# A nanobody against a gamma carbonic anhydrase family protein

The target was a gamma carbonic anhydrase family protein from Pseudomonadota, possibly a single domain of the full protein.

Target sequence: SHHSPYNKAGYPTLIGEGVTVGHGCIIHACSIGDYSLIGMGACILDGARVERHGFVSAGAVVGPGKVVGEGELWVGNPARPARTLSDKEIESLHYSADHYVRLKD

Starting nanobody: QVQLQESGGGLVQPGGSLRLSCAASGFTSGITDMRWYRQAPGEEREFVAFIDLDDGGTNYADSVKGRFTISRDNGKNTLYLQMNSLKPEDTAVYFCVARRPGGRNSWGQGTQVTVSS

Computed backbone of the complex, before any changes:
């Protein structure tokens, strides 16, 4: 086994399968779970976690060590949960991941 | 482990008020936020209210804004949900939830709120 300073500090950047990231995001030393969506211009600060199907709204700032829970929509600066995603919205996250070419728009 | 015990539910007429309480016990260190969720029969659990334990900031689902207030008594391990102007649509089992950085939610057993004439 091997260690890096980032792994020992608990702040590697880990991005899961099917994650959609909008333009202009700052993603550093955090983990982002599968099929999450990070809106344009959002910031995910050190030690934060976005769980599977987490949705961080455009321009939102997820503070250090905060956890965007599975299937939660987080908005604002500082970002806070605003609601649970519907089943249809979850389906849309998977559709976006499968058609990633649209993210270049 | 943290144990969460909700209380304060009951039957109330439309337009009425209830205050839910959630007592936290056991290992409570490391909890970053607490929330209320609710679940109506045949539906999935839905977010109701949130409080950040570091800065005290709150947020609410649109369906309850202006009617519900989440709060916590510093120095006590109790979370509250003040529910005013209750509607039949608020009928549900209400759950208290605590979160840690490890991503695991701790859920209470729920308390029933029924809004009916």
């Amino acid at each position: 086994s091997h260690h890096s300073p980032y792994n020992k500090a608990g702040y590697p950047t880990l991005i899961g399968e099917g994650v959609t990231v909008g333009h202009g995001c700052i993603i550093h030393a955090c983990s982002i779970g599968d099929y999450s969506l990070i809106g344009m211009g959002a910031c995910i600060l050190d030690g934060a976690r976005v769980e599977r199907h987490g949705f961080v709204s455009a321009g939102a700032v997820v503070g250090p060590g905060k956890v965007v829970g599975e299937g939660e929509l987080w908005v604002g600066n500082p970002a806070r949960p605003a609601r649970t995603l519907s089943d249809k919205e979850i389906e849309s996250l998977h559709y976006s991941a499968d058609h990633y070419v649209r993210l270049k728009d | 482990q943290v144990q969460l015990q909700e209380s304060g539910g009951g039957l109330v007429q439309p337009g009425g008020s209830l205050r839910l309480s959630c007592a936290a016990s056991g290992f409570t260190s490391g909890i970053t936020d607490m929330r209320w969720y609710r679940q109506a029969p045949g539906e999935e659990r839905e977010f109701v209210a949130f409080i950040d334990l570091d800065d005290g900031g709150t947020n609410y689902a649109d369906s309850v804004k202006g009617r519900f207030t989440i709060s916590r008594d510093n120095g006590k391990n109790t979370l509250y949900l003040q529910m005013n102007s209750l509607k039949p649509e608020d009928t549900a089992v209400y759950f208290c939830v605590a979160r840690r950085p490890g991503g695991r939610n701790s859920w209470g057993q729920g308390t029933q709120v029924t809004v009916s004439s």

The site comprised the target's strand residues Glu72, Trp74 and Arg80 through Thr84, together with nearby loop residues including Lys66 and Val67. Numbering runs sequentially along each chain and follows no antibody scheme. All structures and effects described here came from a predictive model, and real binding may differ. Each step mutated the nanobody's baseline, the best design up to that point, and was compared with it.

## CDR2 and the target's Lys66 and Arg80

The first step, F50K/D55E/G102D, was computed to be strongly unfavorable. In CDR2, Phe50 had rested against the target's Arg80 and Pro81, and Asp55 had formed a salt bridge with Arg80. The variant could not be placed reliably. A lysine beside that arginine may have been repelled, though the mutations were not separated.

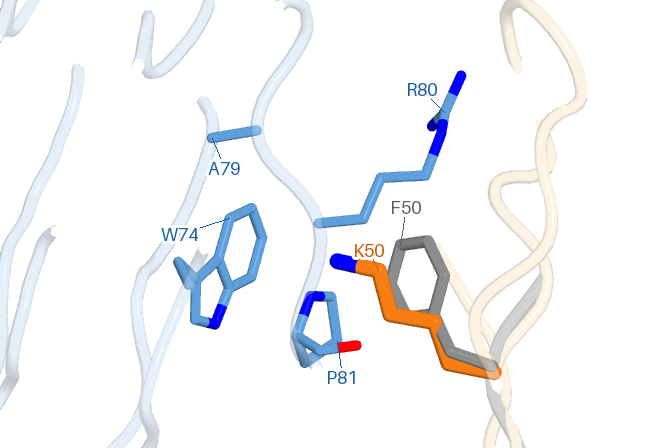
F50K overlaid on the earlier pose near target Trp74, Arg80 and Pro81, with the old side chain gray, the new one orange and target residues blue. Here and below, any dashes link polar atoms that lie close in one sampled model; the text goes by what most predictions agree on, which may be fewer bonds.

F50V/D55E/G57Q also scored far below the baseline, and its position on the target was uncertain. Valine added no charge but offered much less surface to the target's Pro81 than a ring did. Glutamine, meanwhile, added bulk where Gly57 had only grazed the target's Arg80. Since both steps included D55E, the longer acid was also a suspect.

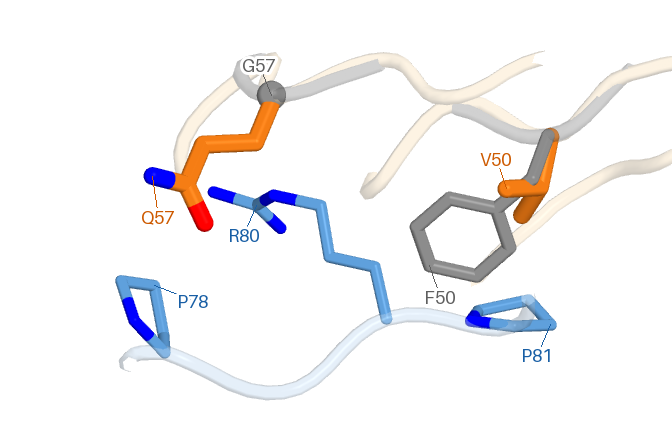
F50V and G57Q overlaid on the earlier pose near target Pro78, Arg80 and Pro81.

D52T alone brought a large predicted loss. The binder's Asp52 had formed salt bridges with both Lys66 and Arg80 of the target, and with threonine there no dependable binding mode emerged. A carboxylate between these positive side chains appeared to be an anchor that a neutral hydroxyl could not replace.

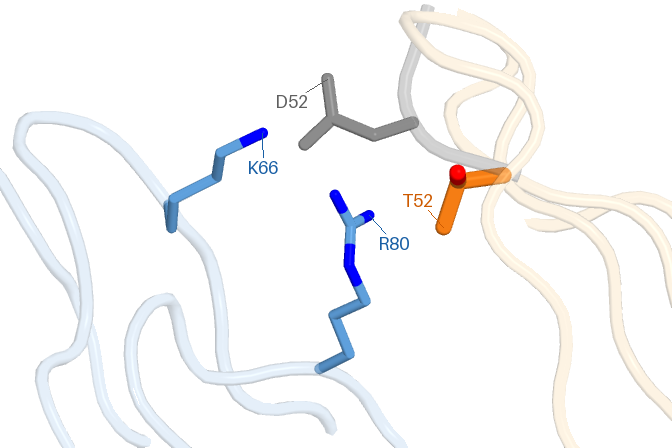
D52T beside target Lys66 and Arg80.

D52Y/D55Q/N59Y was predicted to bind far more weakly. It removed the acids paired with the target's Arg80 and replaced Asn59, which had hydrogen-bonded to the backbone of target Pro81. The model could not settle on a complex. Given the previous step, losing Asp52 may have been explanation enough.

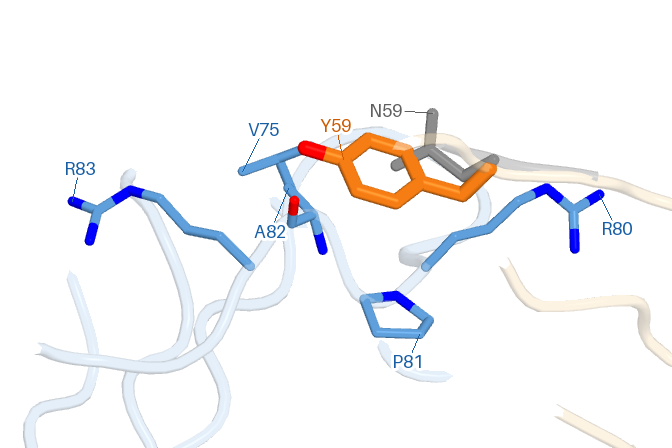
N59Y overlaid on the earlier pose near target Arg80, Pro81 and Ala82.

D54E/T58L/G103F scored below the baseline. Asp54 had paired with the target's Lys66, whereas Thr58 and CDR3's Gly103 had made only glancing contact. Glutamate preserved the charge, but its extra length or the added bulk elsewhere may have spoiled the fit. No reliable pose was available to distinguish these possibilities.

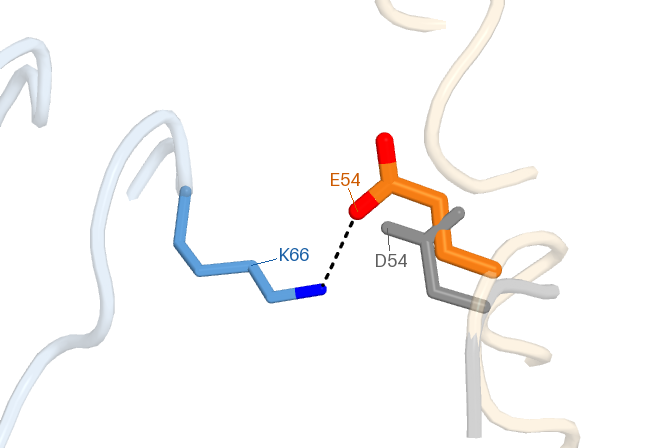
D54E beside target Lys66.

G57E/P101M/G103R was likewise predicted to be harmful. Gly57 had lain at the edge of the target's Arg80, and Pro101 and Gly103 had brushed its Val67. The new arrangement was uncertain. Glycine and proline shape loops, so altered backbone geometry was a possible cause, although the contacts did not establish one.

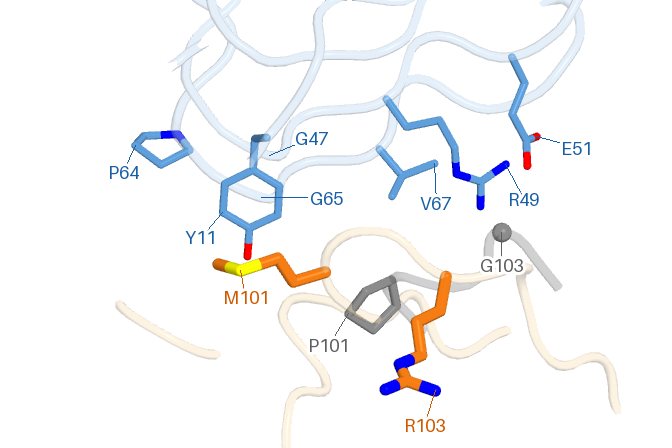
P101M and G103R near target Arg49, Glu51, Gly65 and Val67.

## The strands bearing Glu72 and Pro81

F50Y/T58W/N105K produced a large predicted gain and became the baseline. Tyr50 preserved the ring contact with the target's Arg80 and Pro81, while Trp58 remained peripheral. Asn105 had lacked a steady partner, but Lys105 formed a salt bridge with target Glu72. The binder's Arg99 also traded its bridge to target Glu51 for a hydrogen bond to the Val67 backbone. The new charge pair was a plausible contributor, though it was not isolated.

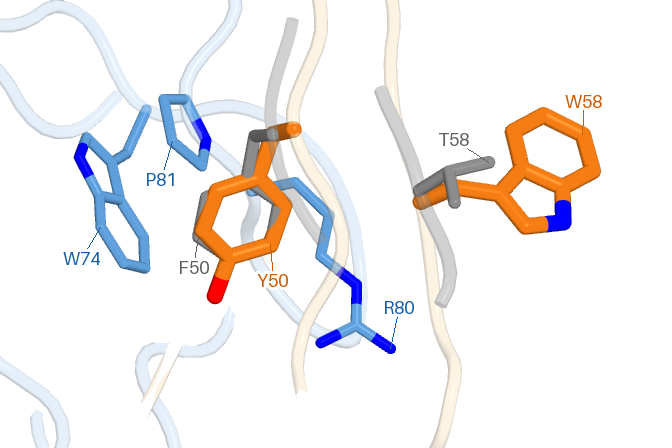
F50Y and T58W near target Trp74, Arg80 and Pro81.

D54S/N59G/G103K was computed to be strongly unfavorable. Ser54 gave up the salt bridge to target Lys66, Gly59 lost the hydrogen bond to target Pro81, and Lys103 found no lasting partner. The nanobody shifted, breaking the bridges from its Asp52 to Arg80 and from its Lys105 to Glu72. New contacts, including one between Asp55 and target Lys66, apparently did not compensate.

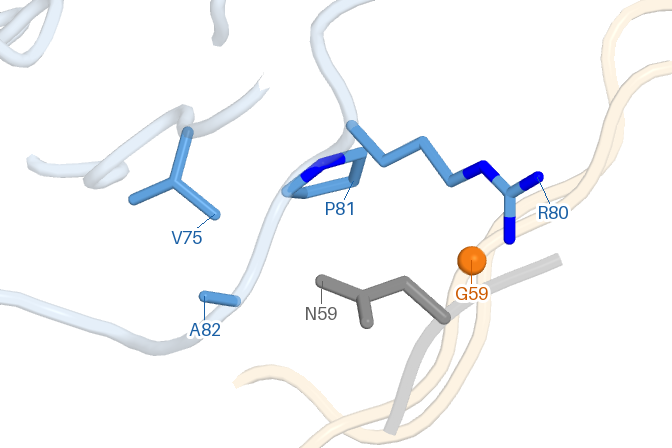
N59G near target Arg80, Pro81 and Ala82.

With G57A, the nanobody was predicted to bind more weakly. The added methyl group pressed against the target's Arg80, which lost its salt bridges to the binder's Asp52 and Asp55. Asp55 switched to target Lys66, and the hydrogen bond from framework Tyr37 to target Glu72 disappeared. Glycine probably left the room that Arg80 needed to meet its acidic partners.

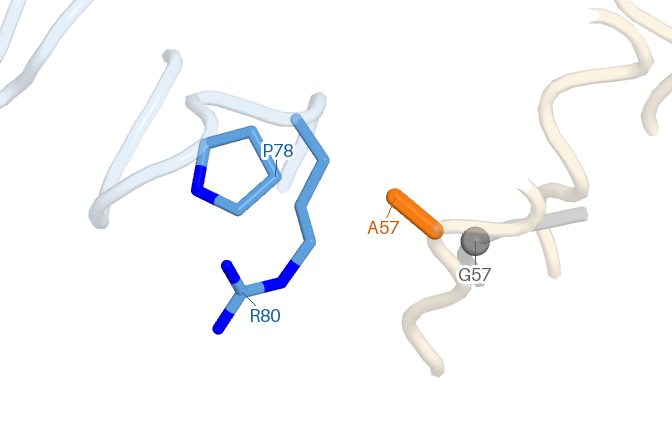
G57A beside target Pro78 and Arg80.

R35K/Y50D/R99H scored far below the baseline and yielded no trustworthy complex. Arg35 in CDR1 had paired with target Glu72, and Arg99 had both touched and hydrogen-bonded to target Val67. Aspartate at position 50 might have seemed a match for the target's Arg80, but it removed the ring covering Pro81, one plausible source of the loss.

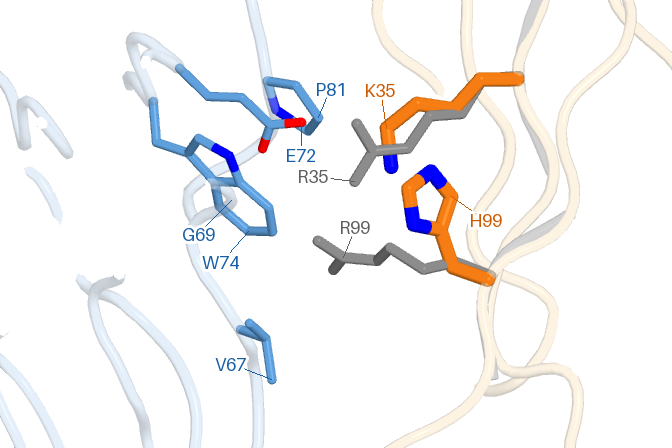
R99H and R35K overlaid on the earlier pose near target Val67, Glu72 and Trp74.

Another large predicted loss followed Y50F/N59H/K105S. Position 50 stayed aromatic, but serine could not maintain the salt bridge to target Glu72, and histidine may not have reproduced Asn59's hydrogen bond to the target's Pro81 backbone. With the pose unresolved, neither explanation could be confirmed.

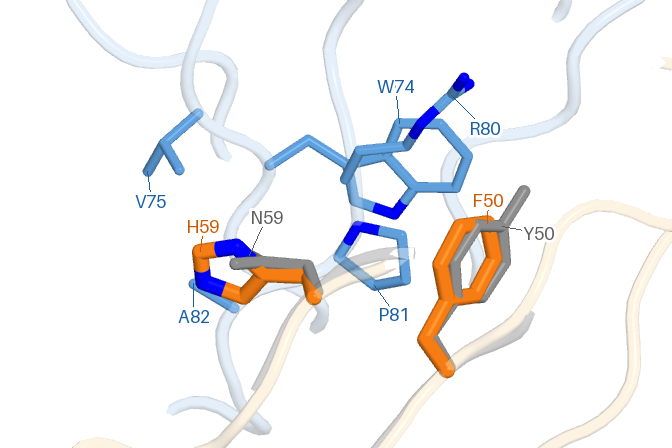
N59H and Y50F near target Trp74, Arg80 and Pro81.

## The surface around Val67 and Trp74

R99Q was predicted to be helpful and was carried forward. Glutamine stayed against the target's Val67, while the binder's Arg35 took over the hydrogen bond to that residue's backbone. Tyr50 gained contact with target Trp74, and Lys105 moved from target Glu72 to Glu51. A smaller, neutral side chain may have eased crowding among the binder's positive charges.

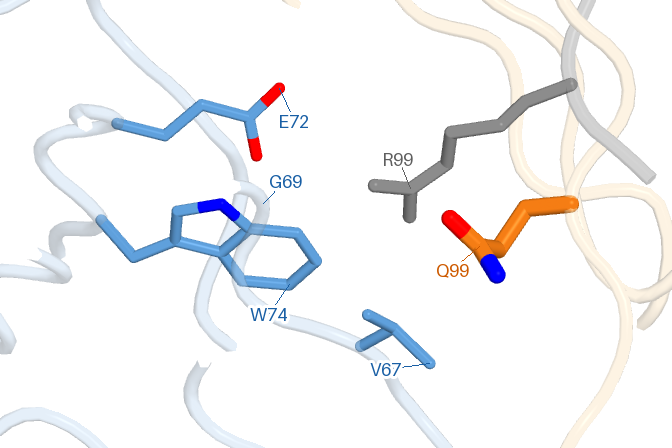
R99Q near target Val67, Glu72 and Trp74.

R35S/G102Y/K105R was predicted to be harmless but no better, so the baseline stood. Ser35 lost its hold on the target's Val67 backbone and Glu72, and Arg105 picked up both interactions. Tyr102 lay against target Tyr11, Gly47 and Gly65, while Asp33 replaced Asp54 as the partner of target Lys66. These exchanges suggested that some target groups could be served from alternative binder positions.

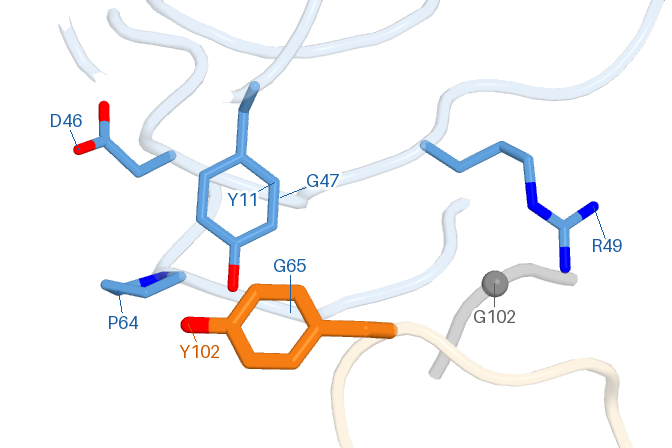
G102Y near target Tyr11, Gly47 and Gly65.

Y50K/P101S/K105R was computed to be strongly unfavorable, leaving the binding mode in doubt. Tyr50 had covered the target's Trp74, Arg80 and Pro81, whereas Pro101 had only skimmed its Gly65. Arg105 had just been tolerated in another combination, so suspicion fell mainly on exchanging a ring for a positive charge, though a loosened CDR3 remained possible.

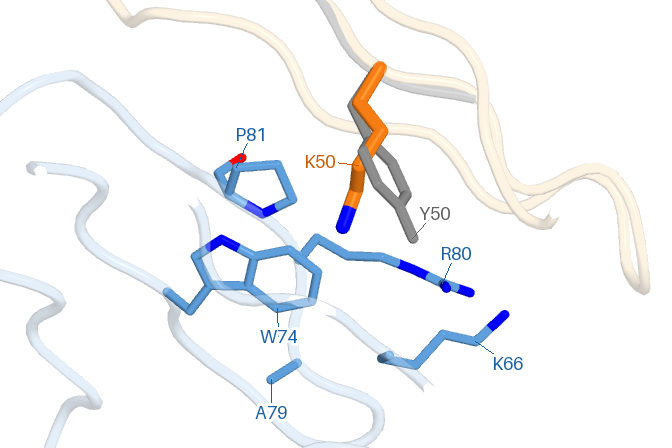
Y50K overlaid on the earlier pose near target Lys66, Trp74, Arg80 and Pro81.

Y50F on its own scored level with the baseline and was not adopted. Phenylalanine met the same target residues, Trp74, Arg80 and Pro81. The hydroxyl thus seemed dispensable in this background, which suggested that the earlier gain and loss involving this swap owed more to the accompanying mutations.

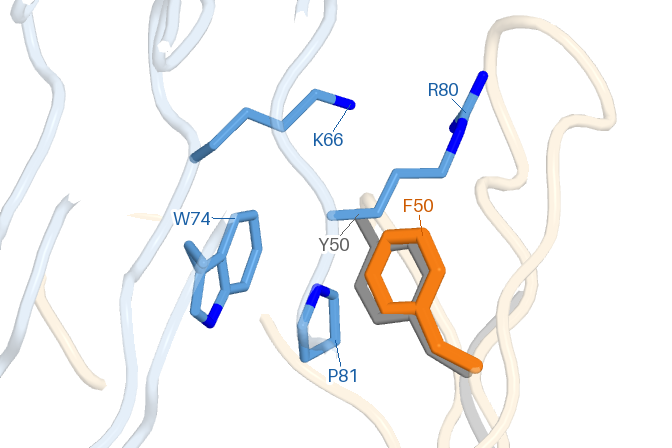
Y50F near target Trp74, Arg80 and Pro81.

## CDR1, CDR3 and the target's loop backbone

R35Y/Q99V/G102Q was predicted to bind more tightly and became the baseline. Tyr35 replaced the salt bridge to target Glu72 with a hydrogen bond and rested against Glu72 and Pro81. Val99 gave the target's Val67 a nonpolar neighbor. Gln102 kept glycine's backbone hydrogen bond to target Arg49 and added bonds to the backbones of Gly47 and Gly65.

Elsewhere, Lys105 regained target Glu72 and Asp33 took over target Lys66 from Asp54, while Tyr50 drew away from target Trp74 and Asn59 from target Arg80. Closer packing and the backbone bonds may both have helped, but no single mutation could be credited.

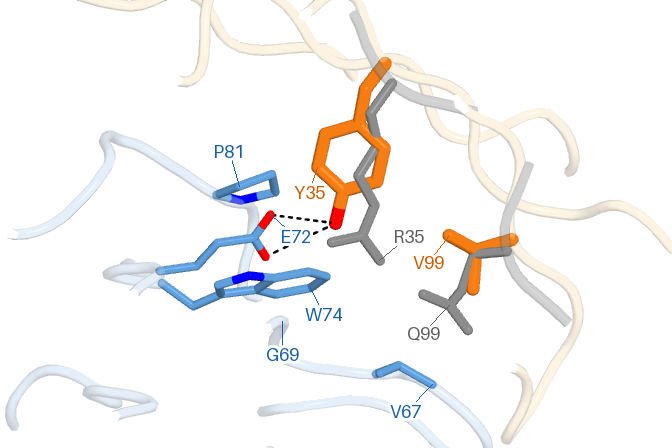
R35Y and Q99V near target Val67, Glu72, Trp74 and Pro81.

T32I/G103E/K105R made no clear predicted difference and was set aside. Ile32 leaned on the target's Lys66, Glu103 retained the backbone bond to its Arg49, and Arg105 reached its Val67 backbone as well as Glu72. Tyr50 also hydrogen-bonded to target Lys66. These additions were perhaps offset as Pro101 lost contact with target Gly65 and Gln102 loosened its hold on target Gly47 and Arg49.

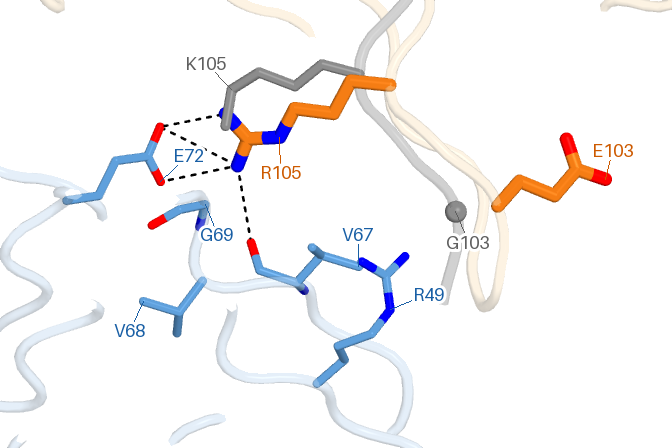
K105R and G103E near target Arg49, Val67 and Glu72.

N59I/Q102D/G103Y scored far below the baseline, with no convincing placement. Isoleucine could not make Asn59's side-chain hydrogen bond to target Pro81, and aspartate lacked the reach and donor group that Gln102 had offered the target's Gly47 backbone. Tyrosine also added bulk near target Arg49. Any of these could have contributed.

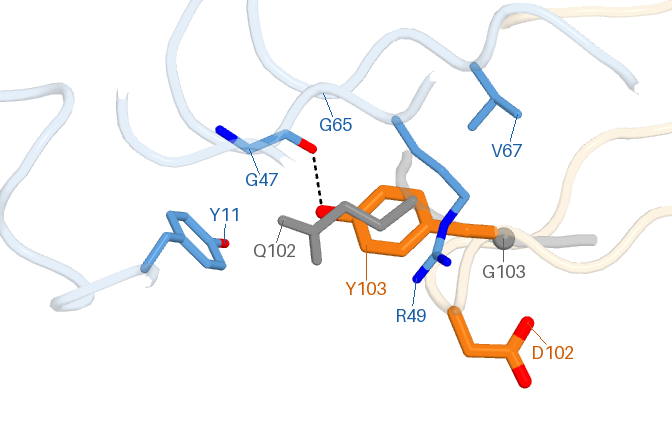
G103Y and Q102D near target Gly47, Arg49 and Gly65.

D33Y/Y35R/Y50W was predicted to be very harmful, and its pose was unreliable. It removed the acid paired with target Lys66, withdrew Tyr35's ring from target Pro81 and enlarged the neighboring ring at position 50. Arg35 had served in earlier baselines, so the lost charge or an oversized tryptophan seemed likelier causes.

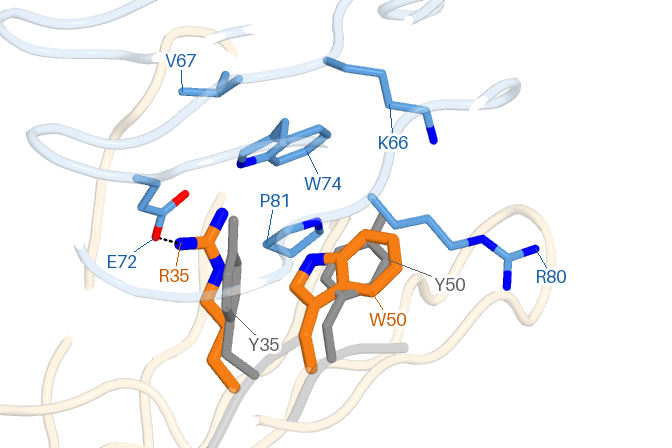
Y35R and Y50W overlaid on the earlier pose near target Glu72, Trp74, Arg80 and Pro81.

## What the target asks of a binder

The best design overall emerged from the R35Y/Q99V/G102Q step and differed from the start by R35Y/F50Y/T58W/R99V/G102Q/N105K. It scored far above the starting nanobody, with a confidently modelled interface.

Final nanobody: QVQLQESGGGLVQPGGSLRLSCAASGFTSGITDMYWYRQAPGEEREFVAYIDLDDGGWNYADSVKGRFTISRDNGKNTLYLQMNSLKPEDTAVYFCVAVRPQGRKSWGQGTQVTVSS

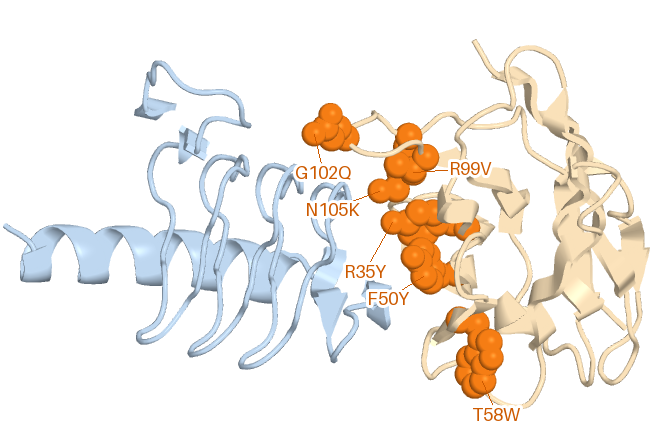
The whole final complex, with the target pale blue, the binder pale orange and side chains differing from the start as orange spheres.

The predictions favored acids facing the target's Lys66 and Arg80: above all Asp52, supported by Asp55 and by Asp33 or Asp54, with Gly57 leaving room. Around target Pro81, they favored Tyr or Phe at binder position 50 and Asn59 for the backbone hydrogen bond. Framework Phe47, never varied, lay along target Pro81 through Thr84.

The target's Glu72 was best served by hydrogen bonds from Tyr35 and Tyr37 and a positive Lys or Arg at position 105. Its Val67 suited a neutral Gln or Val at position 99, while Gln102 supplied hydrogen bonds to the neighboring loop backbones.

The clearest things to avoid, each tested alone, were removing the acid at binder position 52 and adding even a methyl group at 57. Nonaromatic residues or tryptophan at 50, replacements for Asn59, aspartate at 102, and aromatic or basic residues at 103 also accompanied predicted losses, though only in combination with other mutations.